# Fitting a nanobody to a PepSY-like domain

The target surface covered by this nanobody runs from the end of a helix across several strands and their loops, mixing aromatic side chains with polar groups. It belongs to a putative beta-lactamase-inhibitor-like PepSY-like domain-containing protein from Bacteroidota.

Target sequence: MTVIIANALCMGLFAQEKEGKSITPPDNVRAAFKKTFTGVSKVKWEKEGNDYEVNFVQQKKEMSAVFDSKGTWKETEEEIAVASLPAAAASYVKSHYNSTKIKEVAKITKAGGVVNYEAEVNKTDVIFDAQGNFIKEEKDSD

Starting nanobody: DVQLVESGGGLVQPGGSLRLSCAASESISDIDYMAWYRQGPGEQRELVAVIKGDGSATYADSVKGRFTISRDNAKNMVYLLMSNLRPEDTAVYYCNRLFQGPWGQGTQVTVSS

This is the structural model for those sequences.
Amino acid sequence: MTVIIANALCMGLFAQEKEGKSITPPDNVRAAFKKTFTGVSKVKWEKEGNDYEVNFVQQKKEMSAVFDSKGTWKETEEEIAVASLPAAAASYVKSHYNSTKIKEVAKITKAGGVVNYEAEVNKTDVIFDAQGNFIKEEKDSD
Amino acid sequence: DVQLVESGGGLVQPGGSLRLSCAASESISDIDYMAWYRQGPGEQRELVAVIKGDGSATYADSVKGRFTISRDNAKNMVYLLMSNLRPEDTAVYYCNRLFQGPWGQGTQVTVSS
């Protein structure tokens, strides 16, 4: 089972209304972020276990990334068009959620090459692998 | 505003090899992560390989063991050596900083018998 990193701290892309505590990251982590992502705005840092999560906007897309304490990039989550969700995943939502109303979609790319997709349906985050196969669902705690 | 020009694509038979090149308009020595992406017909652009300034690299599972990313900071070049190519590797390949735009024209790789 693939662990869903985007929502590990109850701070998934689609749970943005639930604000975590803003922090100041170590200088090396902030520097690594600046070297990795340019043209960013609305930067907010949060602690994620022993790692650091940064939420930001790049080219008008909601983004997040995770860096470890050494400044090594671990993953990026990016908002994508609903139409870009893999067809198998879209079909799964239609048949299992009694609705085709997908609110938002994100693509999660991990440093190890793993890609997941996350679709928000009725306050539920539904997680798929790169081929659109269902992995799990996580309900919004609100 | 780094401009990146991809080259080295072409038509190749299954099992063949190609070496893609990426020439940067500015120094890449201070850029921590450089990457190759690809976009197949009707597909999303996907990350293929990432290389850090220290030479360490990671790969998508679909290309692991067949592709090798490298960088030459002195020449402002990034390379992708592709071996044992398969039809599903057919795509436009792009070089860029990790998760950055803008994108170049890319270089077409077509694997077809």
């Amino acid at each position: 089972m693939t662990v869903i990193i985007a929502n590990a701290l109850c701070m998934g892309l689609f749970a943005q209304e639930k604000e975590g505590k803003s922090i100041t990251p170590p200088d090396n982590v902030r520097a690594a972020f600046k070297k990795t992502f340019t043209g960013v705005s609305k930067v907010k840092w949060e602690k994620e276990g022993n790692d650091y999560e940064v939420n930001f906007v790049q080219q008008k897309k909601e983004m997040s990334a995770v860096f470890d304490s050494k400044g090594t990039w671990k993953e990026t989550e990016e908002e994508i068009a609903v139409a870009s969700l893999p067809a198998a995943a879209a079909s799964y939502v239609k048949s299992h959620y009694n609705s085709t109303k997908i609110k938002e979609v994100a693509k999660i790319t991990k440093a190890g090459g793993v890609v997941n997709y996350e679709a928000e349906v009725n306050k539920t985050d539904v997680i798929f692998d790169a081929q659109g196969n269902f992995i799990k669902e996580e309900k919004d705690s609100d | 505003d780094v401009q990146l020009v991809e080259s080295g694509g072409g038509l190749v038979q299954p099992g063949g090899s190609l070496r893609l090149s990426c020439a940067a308009s500015e120094s890449i020595s201070d850029i921590d992560y450089m990457a190759w992406y690809r976009q197949g017909p009707g597909e999303q652009r996907e990350l293929v390989a990432v290389i850090k300034g220290d030479g360490s690299a990671t790969y998508a599972d679909s290309v692991k063991g067949r592709f090798t990313i490298s960088r030459d900071n002195a020449k402002n070049m990034v390379y992708l050596l592709m071996s044992n190519l398969r039809p599903e590797d057919t795509a436009v390949y792009y070089c860029n900083r990790l998760f950055q735009g803008p994108w170049g024209q890319g270089t077409q790789v077509t694997v077809s018998s």

All structures here are computed, so every binding effect is a prediction rather than a measurement. Residues are numbered sequentially along each chain, without an antibody numbering scheme. Each design is compared with its parent sequence, the best found so far.

Initially, binder Y33 in CDR1 and L98 and F99 in CDR3 gather around target W73. Binder Q100 hydrogen-bonds to target T36, T38 and Q58, and binder T58 in CDR2 to the backbone of target A111.

## Design 1

We evaluate D30->A/D32->Y/R97->H. This binder is predicted to bind far more weakly than the parent sequence. In the parent, binder D32 rests against K35 on the target helix, D30 grazes it, and R97 grazes target T38. Removing acidic groups near a lysine may be costly, but the variant has no reliable pose to confirm this.

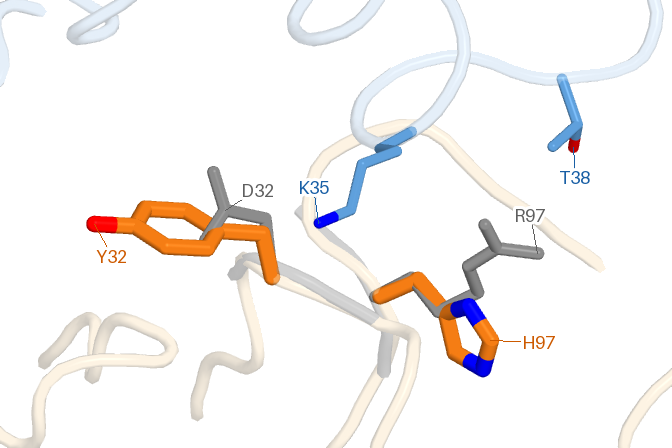
R97->H and D32->Y are overlaid on the parent pose, with old side chains gray, new ones orange, and target K35 and T38 blue. The close-ups each come from a single predicted structure, whose polar contacts are dashed; the text goes by what most predictions agree on, which may be fewer bonds.

## Design 2

With T58->W/R97->K/F99->L, binding is expected to decrease. The parent's F99 lies against target F37, W73, T76 and T109. Leucine offers less surface there, and tryptophan may crowd target A111, although the variant's placement is uncertain.

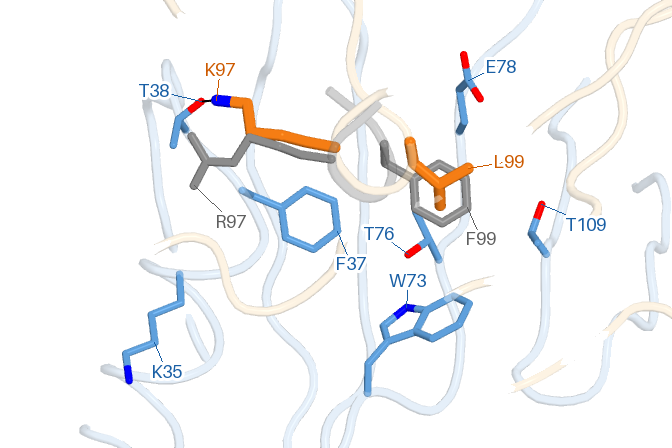
F99->L and R97->K are shown with target F37, T38 and W73.

## Design 3

The prediction for Y33->T/T58->Y/Y59->H is impaired binding. Binder Y33 originally contacts target T36 and W73 and hydrogen-bonds to the W73 backbone, a reach threonine probably lacks. Without a dependable pose, this cannot be separated from the CDR2 changes beside target A111 to G113.

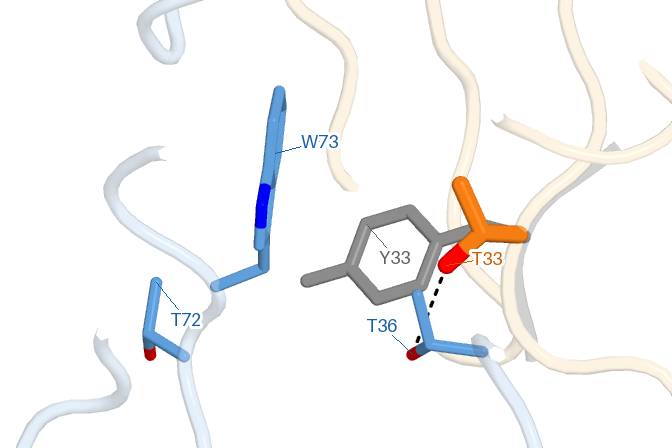
Y33->T is shown with target T36, T72 and W73.

## Design 4

Against the target, D30->N/F99->Q is predicted to perform worse than the parent sequence. Glutamine replaces a ring lying against target F37 and W73 with a flexible amide. This parent may depend on that packing, though the new contacts remain unresolved.

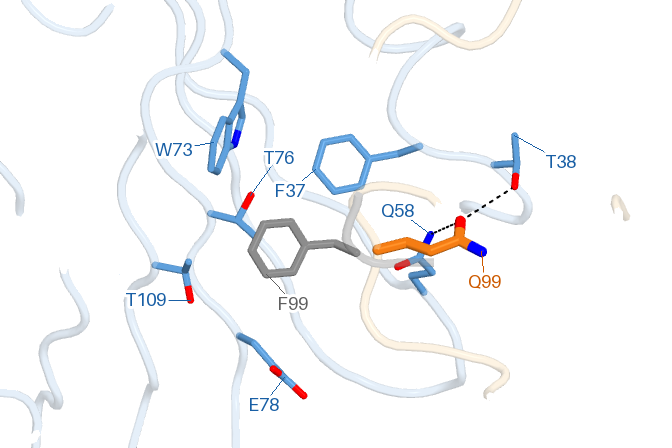
F99->Q is shown with target F37, W73, T76 and T109.

## Design 5

We evaluate I28->L/F99->Q. Modeled binding is weaker than the parent's, and no clear pose emerges. Binder I28 has no persistent target contact, so suspicion falls on the substitution shared with design 4, although neither design isolates it.

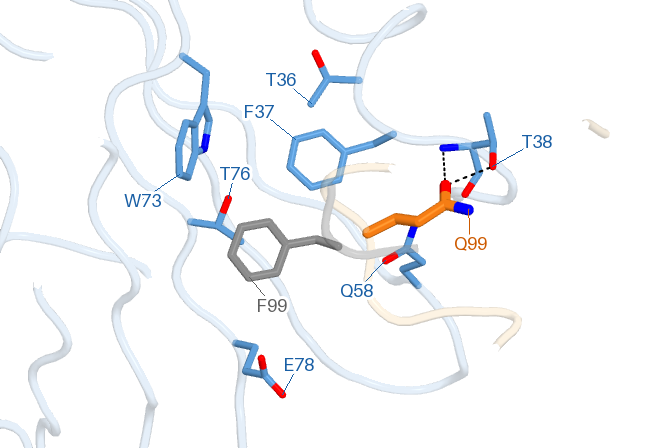
F99->Q appears beside target F37, W73 and T76.

## Design 6

With T58->S/F99->V/Q100->N, binding is expected to fall. Each side chain shrinks. Valine may cover less of target F37 and W73, and asparagine may fall short of the hydrogen-bond partners of binder Q100, but the variant cannot be placed reliably.

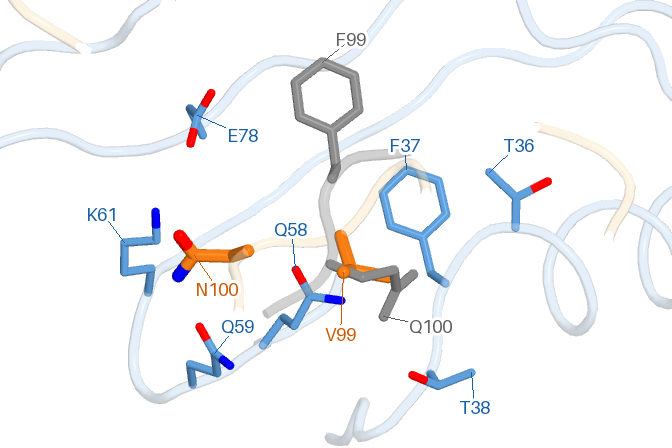
Q100->N and F99->V are overlaid on the parent pose near target T36, F37, T38 and Q58.

## Design 7

The prediction for D30->N/V50->L/T58->G is greatly improved binding, and all three substitutions are carried forward. In CDR2, binder L50 packs against target W73, which the shorter valine only grazes. Binder G58 gives up the hydrogen bond to target A111, while neighboring Y59 gains a backbone-to-backbone bond with target G112. Binder N30, like the aspartate, only brushes target K35.

Glycine may let CDR2 settle against the target loop while leucine fills space beside the tryptophan. Together the changes apparently outweigh the loss of hydrogen bonds from binder Y33 and R45 to target W73 and K107, and of packing between binder L47 and target T109.

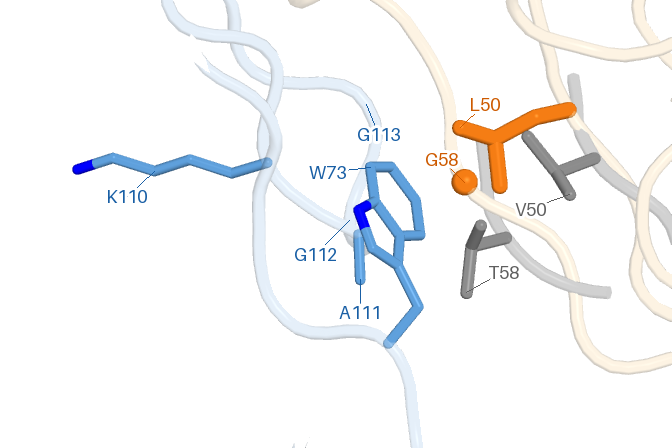
V50->L and T58->G are shown with target W73, A111, G112 and G113.

## Design 8

Y33->V/F99->I/Q100->P is predicted to perform far worse than the new parent sequence. Binder V33 still contacts target W73, but I99 leaves W73, T76 and T109, lying against F37 and M63. Binder P100 loses the hydrogen bonds to target T36 and T38. Proline has no hydrogen-bond donor and restricts the backbone, so disruption of CDR3 is a plausible cause.

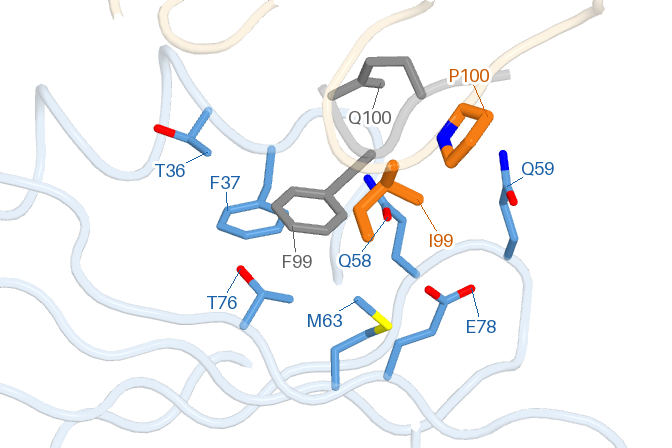
F99->I and Q100->P are shown with target T36, F37, M63 and T76.

## Design 9

We evaluate Y33->V/L50->V/G58->S. This binder is predicted to bind far more weakly, and its pose is uncertain. Shrinking binder residues 33 and 50 together may leave target W73 poorly covered, while serine may obstruct the approach to target G112.

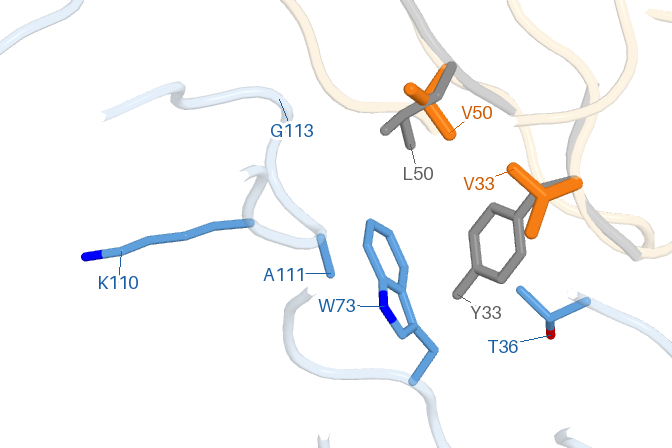
L50->V and Y33->V are overlaid on the parent pose near target T36, W73 and A111.

## Design 10

With I31->F/K52->N, binding is expected to stay about level, and the parent sequence is retained. Binder residue 31 makes no lasting contact in either form, and N52 loses only a glancing contact with target T72. A new hydrogen bond from binder R97 to the target K35 backbone brings no evident benefit.

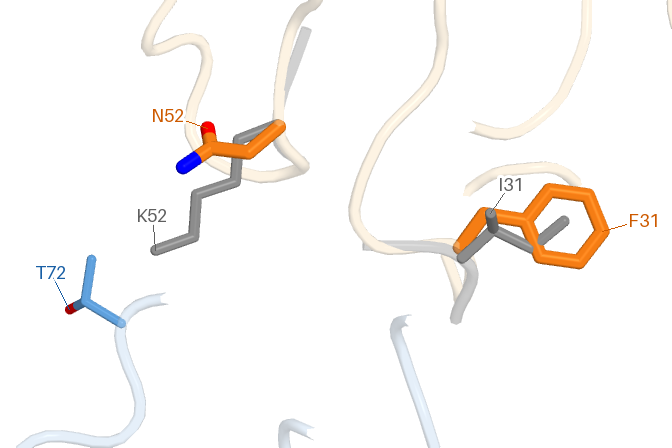
K52->N and I31->F are shown with target T72.

## Design 11

The prediction for D32->N/Y33->V/D54->E is improved binding, and this becomes the parent sequence. Binder D32 simply rests on target K35, whereas N32 also pairs backbones with K35, packs against T36 and hydrogen-bonds to it. Binder V33 only skims target W73, E54 makes no steady contact, and Q100 loses its bond to the target T36 backbone. The smaller residue 33 may let asparagine approach the helix, but the contributions are not separated.

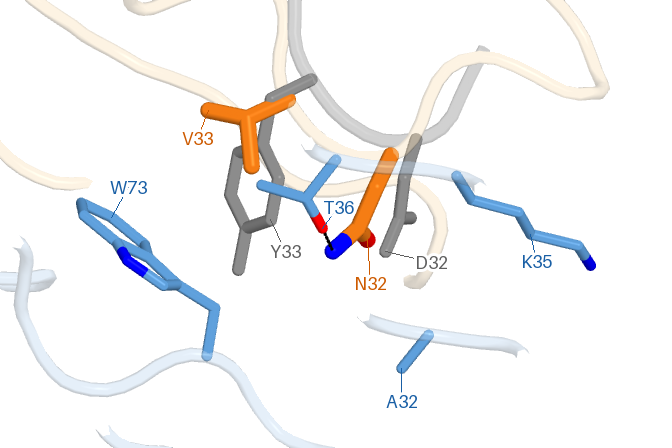
D32->N and Y33->V are shown with target K35, T36 and W73.

## Design 12

L50->V/L98->M is predicted to perform worse than the parent sequence. Binder V50 scarcely reaches target W73, while M98 keeps that contact and adds target T109. Binder V33 and K52 also close onto W73. These additions apparently cannot replace the fit of the leucines.

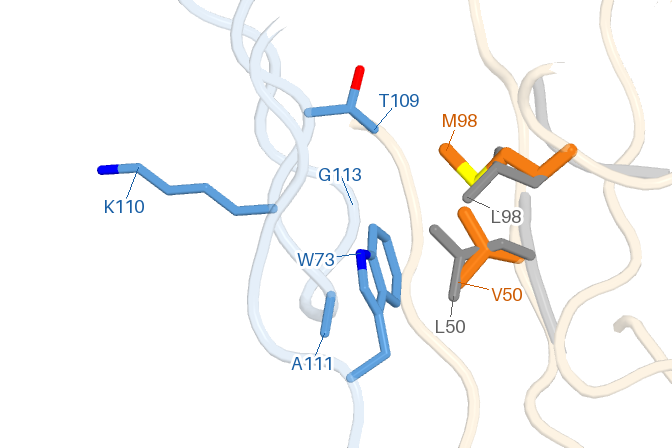
L50->V and L98->M are shown with target W73, T109 and A111.

## Design 13

We evaluate N30->Y/F99->L/G101->E. This binder is predicted to bind about as strongly as the parent sequence, which is kept. Binder L99 retains target T76 and E78 but loses F37, W73 and T109. In possible compensation, binder L98 reaches target F37, and E101 packs against target Q59 and bonds to it through its own backbone. Binder residue 30 remains peripheral.

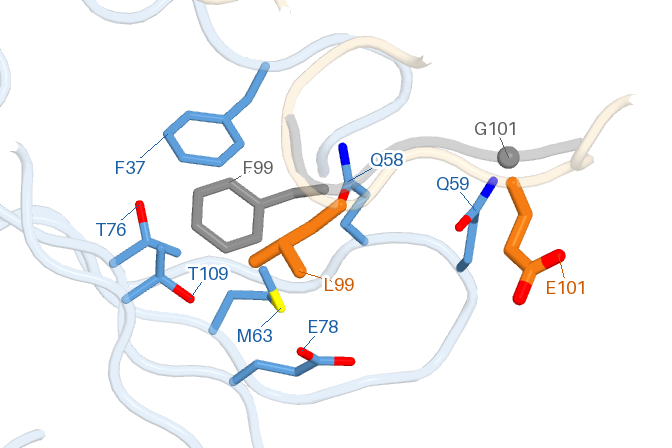
F99->L and G101->E are shown with target F37, Q59, T76 and E78.

## Design 14

With G58->S/Y59->F/L98->Y, binding is expected to decrease sharply. Serine may disturb the backbone bond between binder residue 59 and target G112, and tyrosine may be too bulky where L98 meets target W73. No trustworthy pose is available to distinguish these explanations.

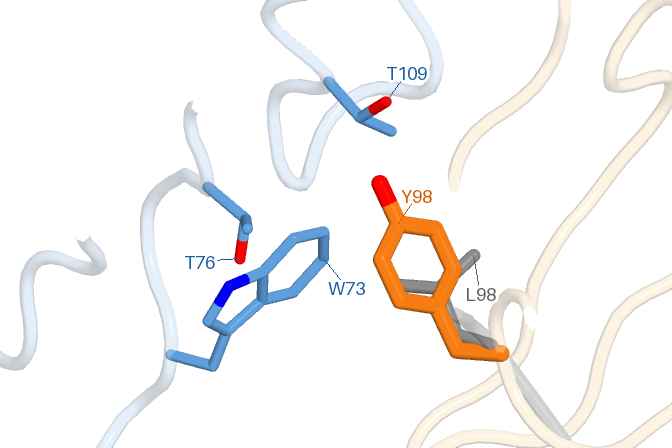
L98->Y is overlaid on the parent pose near target W73, T76 and T109.

## Design 15

The prediction for K52->N/F99->Q is improved binding, and both substitutions are kept. Binder Q99 trades the ring's broad packing for a hydrogen bond to target K107, whose amino group suits an amide oxygen. Binder N52 only brushes target T72, and V33 settles against W73. Binder Q100 loses a bond to target T38 but regains the T36 backbone and packs against F37.

F99->Q also appears in the unfavorable designs 4 and 5. The intervening CDR1 and CDR2 changes may make the ring dispensable, although N52 could also contribute.

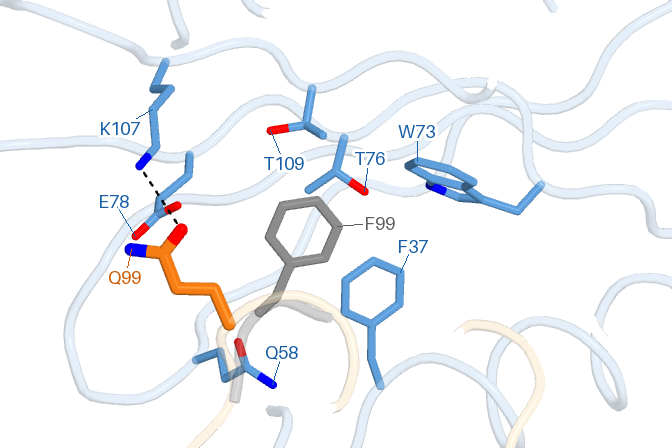
F99->Q is shown with target F37, W73 and K107.

## Design 16

S29->G/N30->Y/Y59->L is predicted to perform far worse than the parent sequence. Binder L59 preserves the backbone bond to target G112, and Y30 still grazes K35, which G29 no longer touches. However, binder Q100 loses its hold on target T36, F37 and T38, suggesting an indirect shift across the interface.

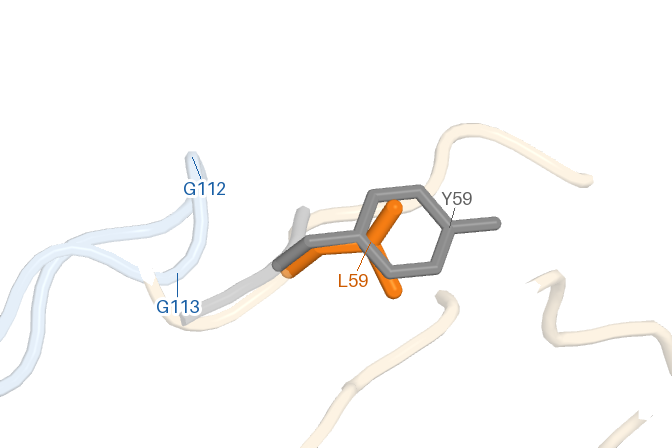
Y59->L is shown with target G112 and G113.

## Design 17

We evaluate N30->W/Y59->V. Modeled binding is weaker than the parent's. Binder residue 30 still skims target K35, and residue 59 still bonds to target G112, so the contacts do not explain the decline.

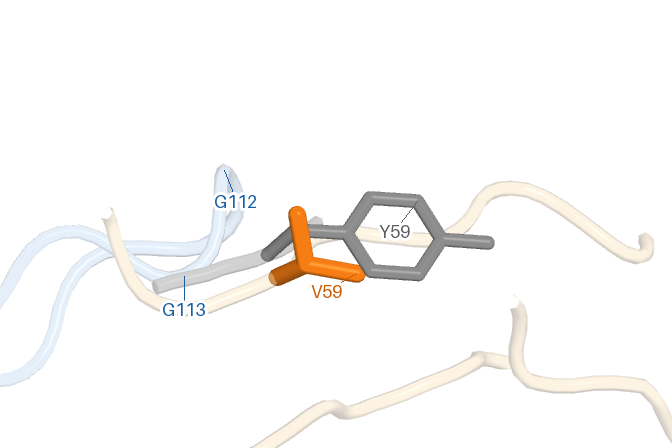
Y59->V is shown with target G112 and G113.

## The resulting binder

Design 15 is the best overall, with a confidently modeled interface and far better predicted binding than the start. It carries D30->N/D32->N/Y33->V/V50->L/K52->N/D54->E/T58->G/F99->Q.

Final sequence: DVQLVESGGGLVQPGGSLRLSCAASESISNINVMAWYRQGPGEQRELVALINGEGSAGYADSVKGRFTISRDNAKNMVYLLMSNLRPEDTAVYYCNRLQQGPWGQGTQVTVSS

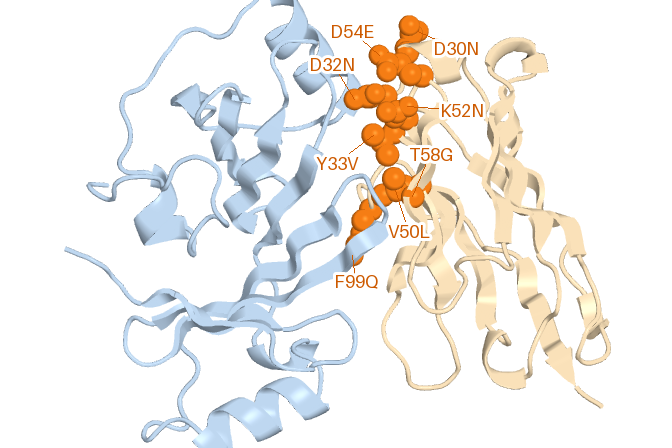
The final complex shows the target in pale blue, the binder in pale orange, and side chains that differ from the start as orange spheres.

## What this target wants

Because substitutions arrive in groups, preferences at single positions are inferences. The predictions favor aliphatic side chains around target W73, supplied by binder V33, L50 and L98. Around this patch they favor neutral amides: binder N32 at target K35 and T36, binder Q100 at target T36 to T38 and Q58, and, once CDR1 and CDR2 are remodeled, binder Q99 at target K107. At target G112, they favor glycine at binder position 58 beside a backbone-bonded Y59. Binder framework residues complete the interface, with Q44 on target S84 and L47 on target G113 and V115.

The predictions disfavor designs that shorten L50 to valine, put serine or an aromatic residue at 58, or remove F99 from the starting interface. Every design replacing Y59, L98 or Q100 is also expected to bind more weakly, even where the local contacts survive.